The site on the cell division protein ZapA poses a problem of mixed chemistry. Its largely helical surface sets leucines and aromatic rings among acidic, basic and amide side chains, so a binder has to cover greasy patches without stranding charges. The binder here is a nanobody, numbered sequentially along its chain, and every mutation is made in it. All structures and outcomes are computed predictions, untested by experiment.

Target sequence: MDKKIPCNIIVGTEAFSLSAANELEEEIVRKSAKLINEKMQHYQQKNGIKSTQRLLALAALDFVMSNLKFDLQHTDLQESVFDKVVELEKMIDHITTEFQ

Starting nanobody: QVQLVESGGGLAKPGGSLRLSCVATGTAVSTNDVGWYRQAPGKDRELVAEIFASGLAIYADSVKGRFTISRDDAKNAVYLQMSDLKSEDTAVYYCNIDDYGGNRYSTLPDSYWGQGTRVTVSS

Each candidate is compared with the reference, the best design up to that point.

Problem: What do A28S in CDR1 and Y100W and L108K in CDR3 do to the starting design?

Solution: Predicted affinity is much higher, and this candidate becomes the reference. The starting design has no reliable placement, but now W100 rests against target K39 and H42, plausibly helped by its broad ring. K108 grazes target E38, and S28 makes no lasting contact. The credit cannot be divided among them.

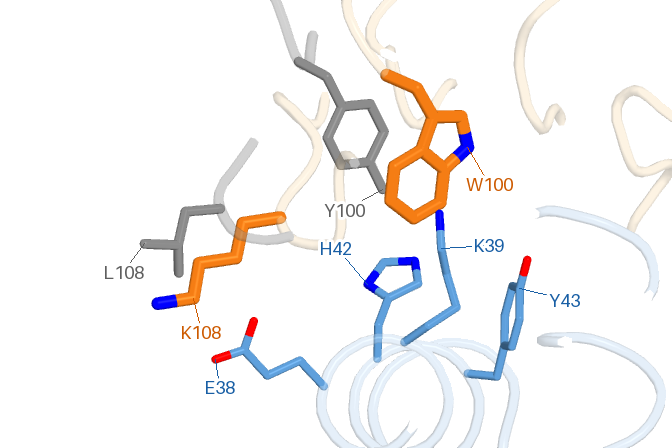
Y100W and L108K near target E38, K39, H42 and Y43, with old side chains gray, new ones orange and target residues blue. In every panel, a dashed line is a polar contact in that particular model; the description keeps to bonds found in a majority of the models.

Problem: What follows from A53R in CDR2 with N96D and D110N in CDR3?

Solution: The modelled interaction gets stronger, and all three mutations carry forward. Where alanine made no contact, R53 forms a salt bridge with target D62 and hydrogen-bonds to S66, despite the like charge of nearby K39. Position 96 trades a hydrogen bond to target K46 for a salt bridge, while 110 stays off the interface. Charge pairing probably explains the gain.

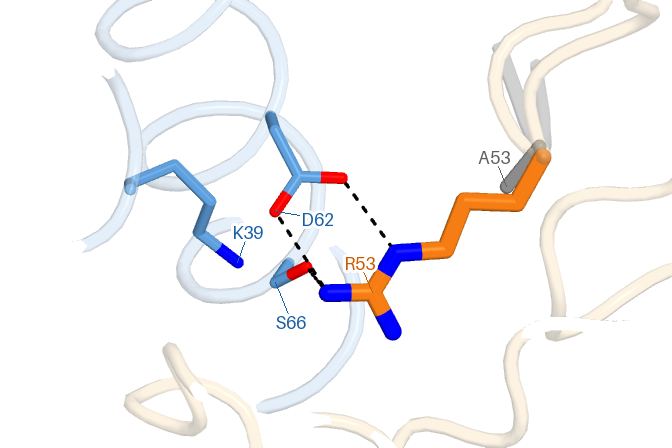
A53R with target K39, D62 and S66.

Problem: How does CDR3 respond to D96Y, T107H and P109H?

Solution: Predicted affinity falls sharply, so the reference stands. No dependable pose emerges. Tyrosine cannot replace D96's salt bridge to target K46, and the histidines may fit poorly where T107 nestled among target L35, E38, K39 and F63 and P109 met H42.

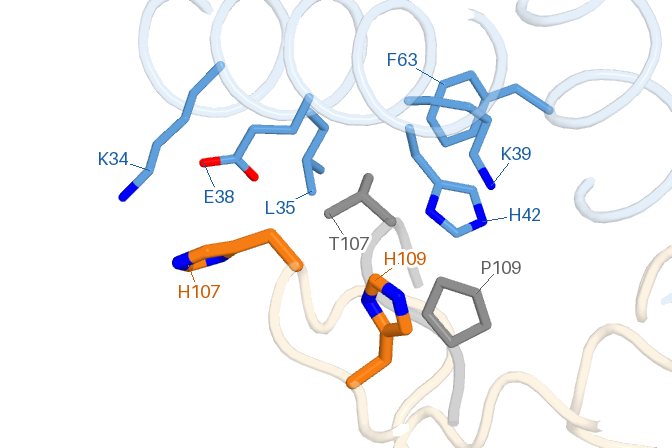
T107H and P109H with target L35, E38, K39, H42 and F63.

Problem: What about D33W, R53Y and Y105E, one in each CDR?

Solution: The modelled interaction is far weaker, and the pose becomes uncertain. D33 only brushed target Y43, but R53 supplied the charge opposite target D62, and Y105 lay against target L35 and N67. A glutamate beside that leucine is likely unwelcome.

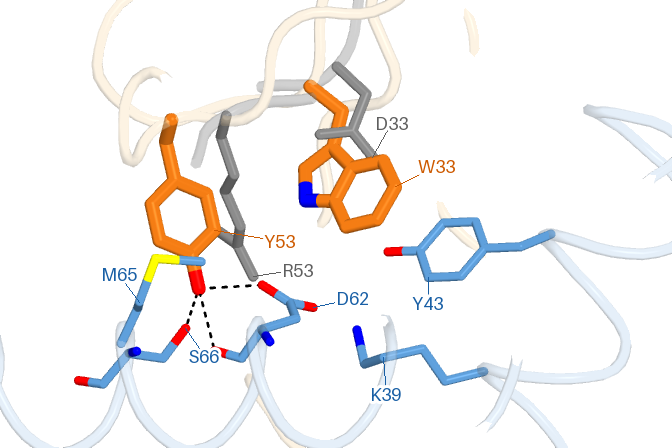
R53Y and D33W with target K39, Y43, D62 and S66.

Problem: Where do R53N, Y105V and T107H lead?

Solution: They give much lower predicted affinity. Neutral N53 scarcely reaches target D62. V105 meets target F63 instead of L35 and N67, and H107 loses threonine's contacts, including its hydrogen bond to target E38. Binder R104 also shifts from target S66 and N67 toward K39, Y43 and D62, suggesting a rearranged loop.

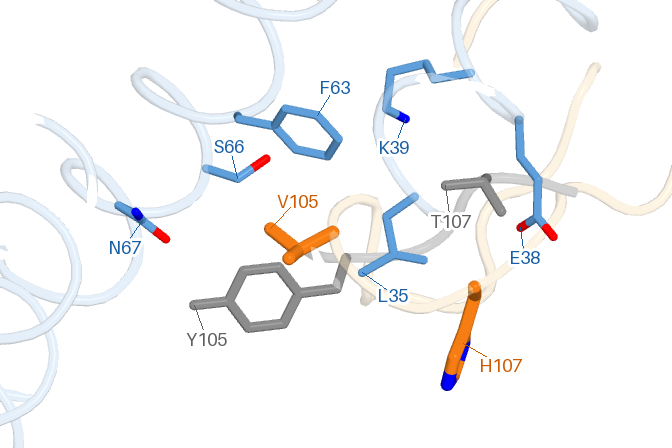
Y105V and T107H with target L35, E38, F63 and N67.

Problem: What happens with F52E in CDR2 and Y105A in CDR3?

Solution: The modelled interaction weakens greatly, with no trustworthy placement. F52 covered target Y43, N47 and L58, a largely nonpolar patch that probably suits a carboxylate badly. Alanine at 105 has neither tyrosine's ring nor its hydroxyl.

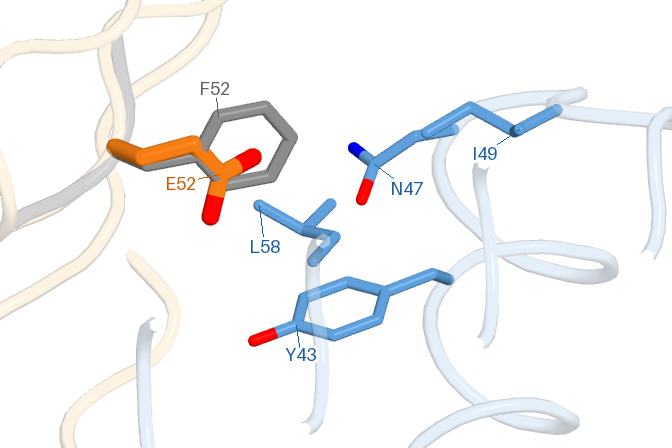
F52E, overlaid on the reference pose, with target Y43, N47, I49 and L58.

Problem: How does the pair R53I and P109I fare?

Solution: Predicted affinity is far lower, and the binder finds no settled position. Isoleucine cannot make R53's polar bonds to target D62 and S66. Replacing the rigid proline beside target H42 may also loosen CDR3.

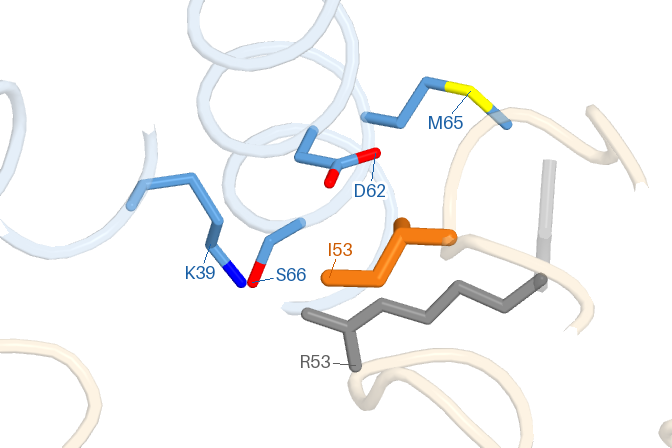
R53I with target K39, D62 and S66.

Problem: What is the effect of D98L and W100T in CDR3?

Solution: A much weaker modelled interaction results, again without a clear pose. Leucine lacks the carboxylate that linked D98 to target H42 and K46, and threonine offers little of tryptophan's surface to target K39 and H42. Either loss could be responsible.

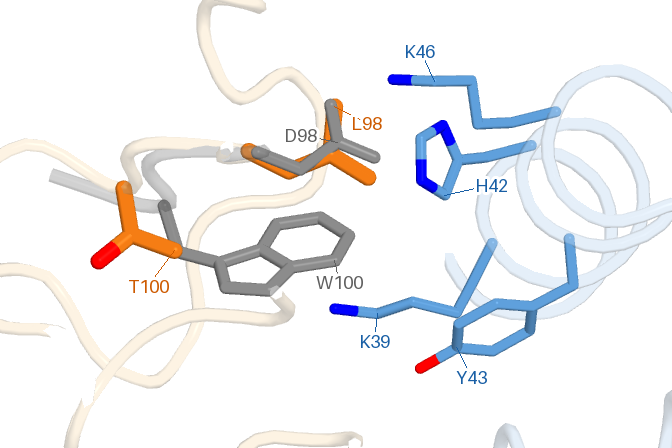
D98L and W100T, overlaid on the reference pose, with target K39, H42 and K46.

Problem: What comes of R53K, S54I and D98A?

Solution: Predicted affinity drops steeply. K53 keeps the salt bridge to target D62 but loses the hydrogen bond to S66. A98 lets go of target H42 and K46, and binder Y37 loses target K46 and N47. I54 extends serine's contact with target M65 to Y43, L61 and D62, and binder E50 pairs with target K46, but these gains apparently fall short.

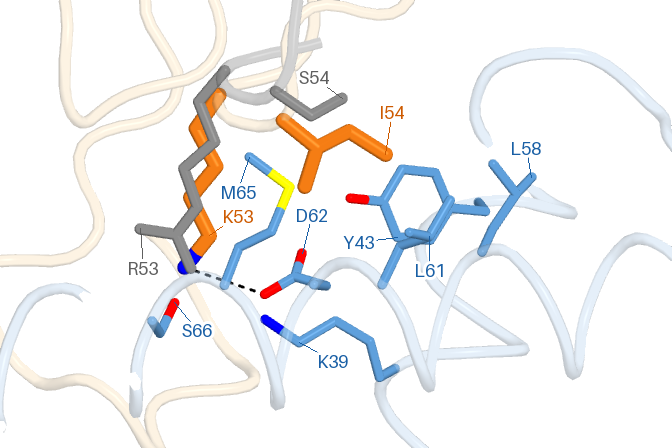
R53K and S54I with target Y43, L61, D62, M65 and S66.

Problem: How do I58A, T107D and S111E change things?

Solution: The modelled interaction gets far weaker, and the placement is unreliable. Alanine shortens the side chain that touched target I49, and aspartate at 107 would put a negative charge near target E38. Glutamate might seem a good partner for target K46, to which S111 hydrogen-bonded, but its own effect cannot be separated here.

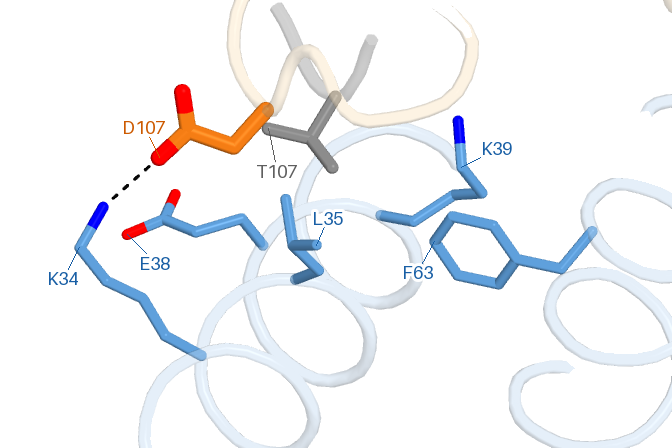
T107D with target L35, E38, K39 and F63.

Problem: What do D96N, P109V and S111K do in CDR3?

Solution: They lower predicted affinity greatly. V109 still touches target H42, but N96 loses the salt bridge to target K46, and K111 replaces a hydrogen bond to that lysine with a like charge. Binder E50 picks up the lysine as binder Y37 releases it. Disturbed charge pairing is the likely cause.

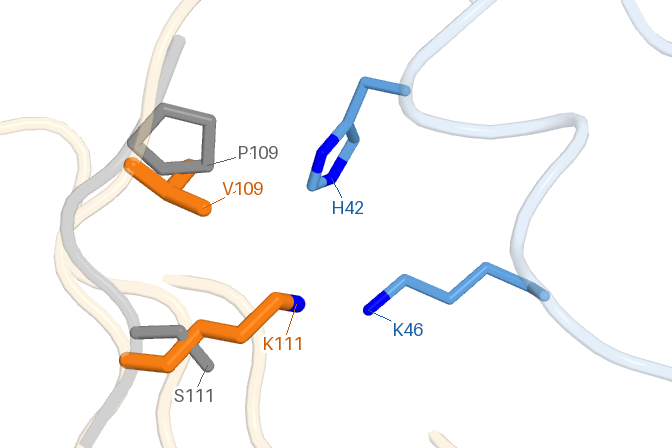
P109V and S111K with target H42 and K46.

Problem: What follows from S54T and A57I in CDR2?

Solution: Predicted affinity is higher, making this candidate the reference. Serine touched only target M65, whereas T54 also meets L58, L61 and D62, plausibly because its extra methyl group fills space there. I57 stays off the target, though it may shape the loop. Binder F52, L56 and W100 gain contacts with target I49, L58 and Y43, respectively.

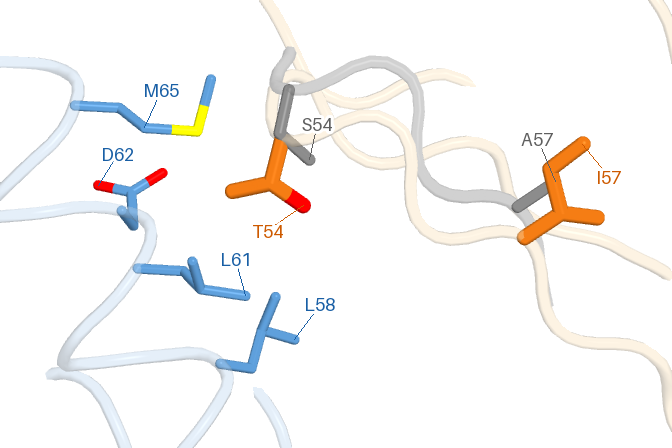
S54T and A57I with target L58, L61, D62 and M65.

Problem: How does the reference respond to I58P, Y105V and S111G?

Solution: Its modelled interaction becomes much weaker. P58 leaves target I49, and G111 has no hydroxyl for target K46. V105 only skims target L35 and F63, without tyrosine's hydrogen bond to N67. Each mutation gives up contact, so all may contribute.

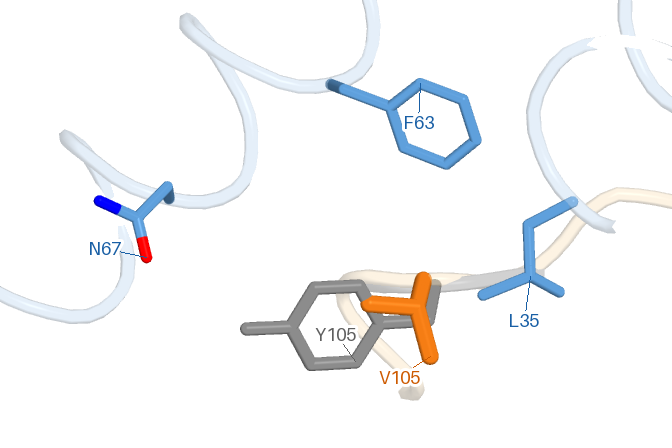
Y105V with target L35, F63 and N67.

Problem: What about F52V, Y105N and P109H?

Solution: Predicted affinity is much lower, and no convincing pose remains. Valine is probably too short to span target Y43, N47, I49 and L58 as F52 did. Asparagine offers target L35 little nonpolar surface, and histidine displaces the proline beside target H42.

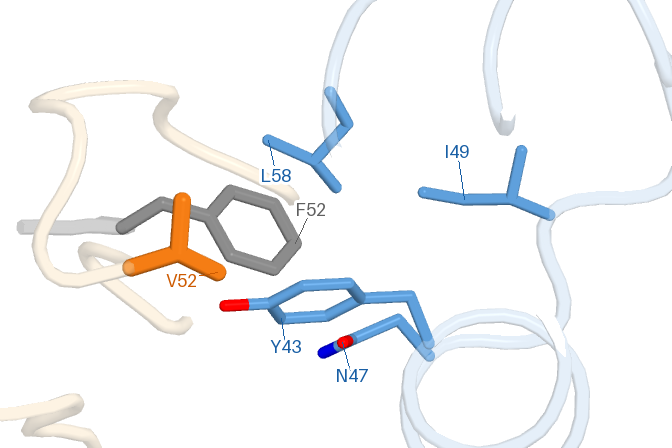
F52V with target Y43, N47, I49 and L58.

Problem: What happens when isoleucines enter through F52I and Y105I?

Solution: The modelled interaction weakens sharply. I52 retains only target Y43, and I105 only target L35, losing the hydrogen bond to N67. Binder S111 also releases target K46. Hydrophobicity alone seems insufficient to replace the reach of these two rings.

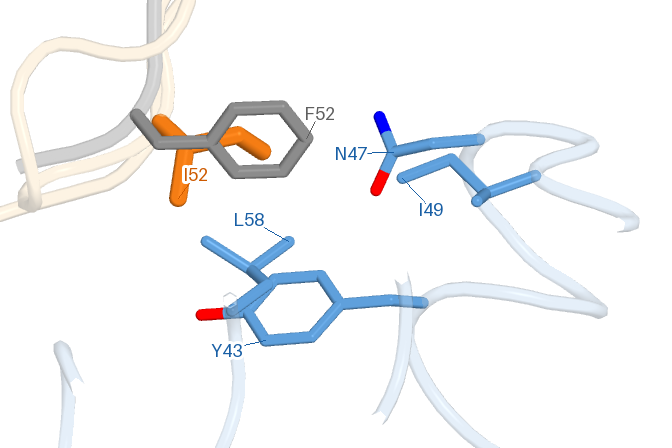
F52I with target Y43, N47, I49 and L58.

Problem: Where do F52L, R104H and T107A leave the design?

Solution: Predicted affinity ends up far lower. L52 keeps target Y43 and L58 but misses N47 and I49. H104 still lies along target S66, N67 and F70, without arginine's hydrogen bond to N67. A107 holds only target L35, giving up E38, K39 and F63. These losses probably add up.

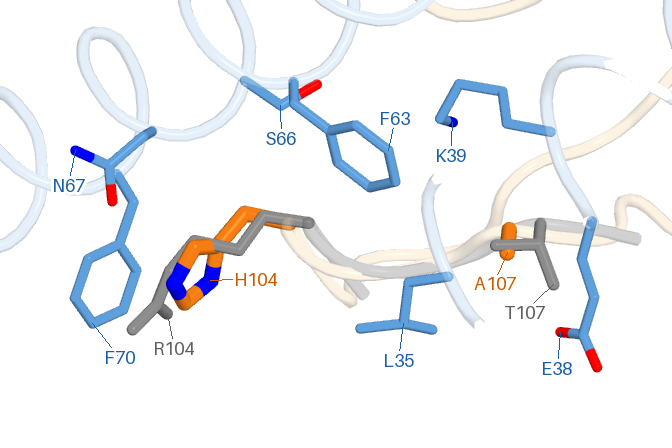
T107A and R104H with target L35, E38, K39, F63, S66, N67 and F70.

Problem: What is the result of R53S, Y105W and S106A?

Solution: The modelled interaction is much weaker. S53 hardly touches target D62 and forms no salt bridge. W105 meets target F63 and N67 but loses L35 and the hydrogen bond. A106 preserves the backbone hydrogen bond to target K39, which makes the other two mutations likelier causes.

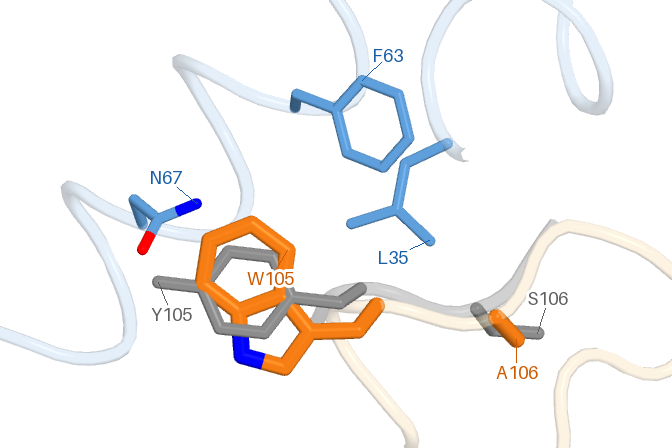
Y105W and S106A with target L35, F63 and N67.

The best design overall carries A28S, A53R, S54T, A57I, N96D, Y100W, L108K and D110N. Its predicted affinity is far higher than at the start, with moderate confidence in the modelled interface.

Final nanobody: QVQLVESGGGLAKPGGSLRLSCVATGTSVSTNDVGWYRQAPGKDRELVAEIFRTGLIIYADSVKGRFTISRDDAKNAVYLQMSDLKSEDTAVYYCDIDDWGGNRYSTKPNSYWGQGTRVTVSS

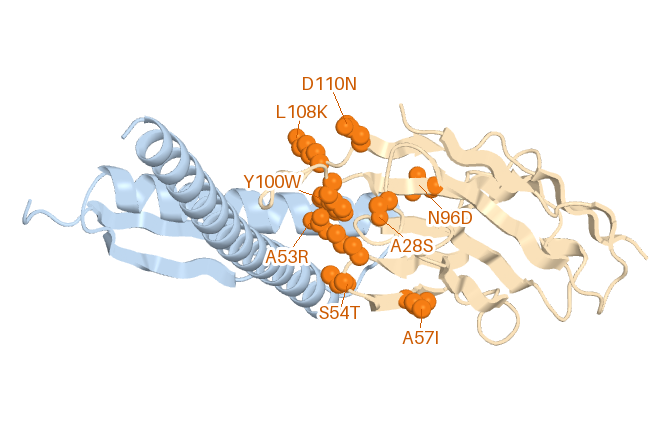
The final complex, with the target pale blue, the binder pale orange and side chains that differ from the start as orange spheres.

The predictions favor a binder that answers this target's charges directly: arginine at 53 for target D62 and S66, and aspartates at 96 and 98 for target K46, supported by binder S111 and framework Y37 and W113. They favor rings across the flatter contacts, with F52 on target Y43, I49 and L58, W100 on target K39, H42 and Y43, and Y105 on target L35 and N67. Compact threonines suit 54, beside target L61 and M65, and 107, beside target E38 and F63, while R104 supplies a hydrogen bond to target N67.

Because the mutations come in groups, each preference is an inference. The predictions argue against removing the paired charges, shrinking the rings, replacing T107 or P109, and placing acids near target E38 or the nonpolar patches, or a positive charge beside target K46.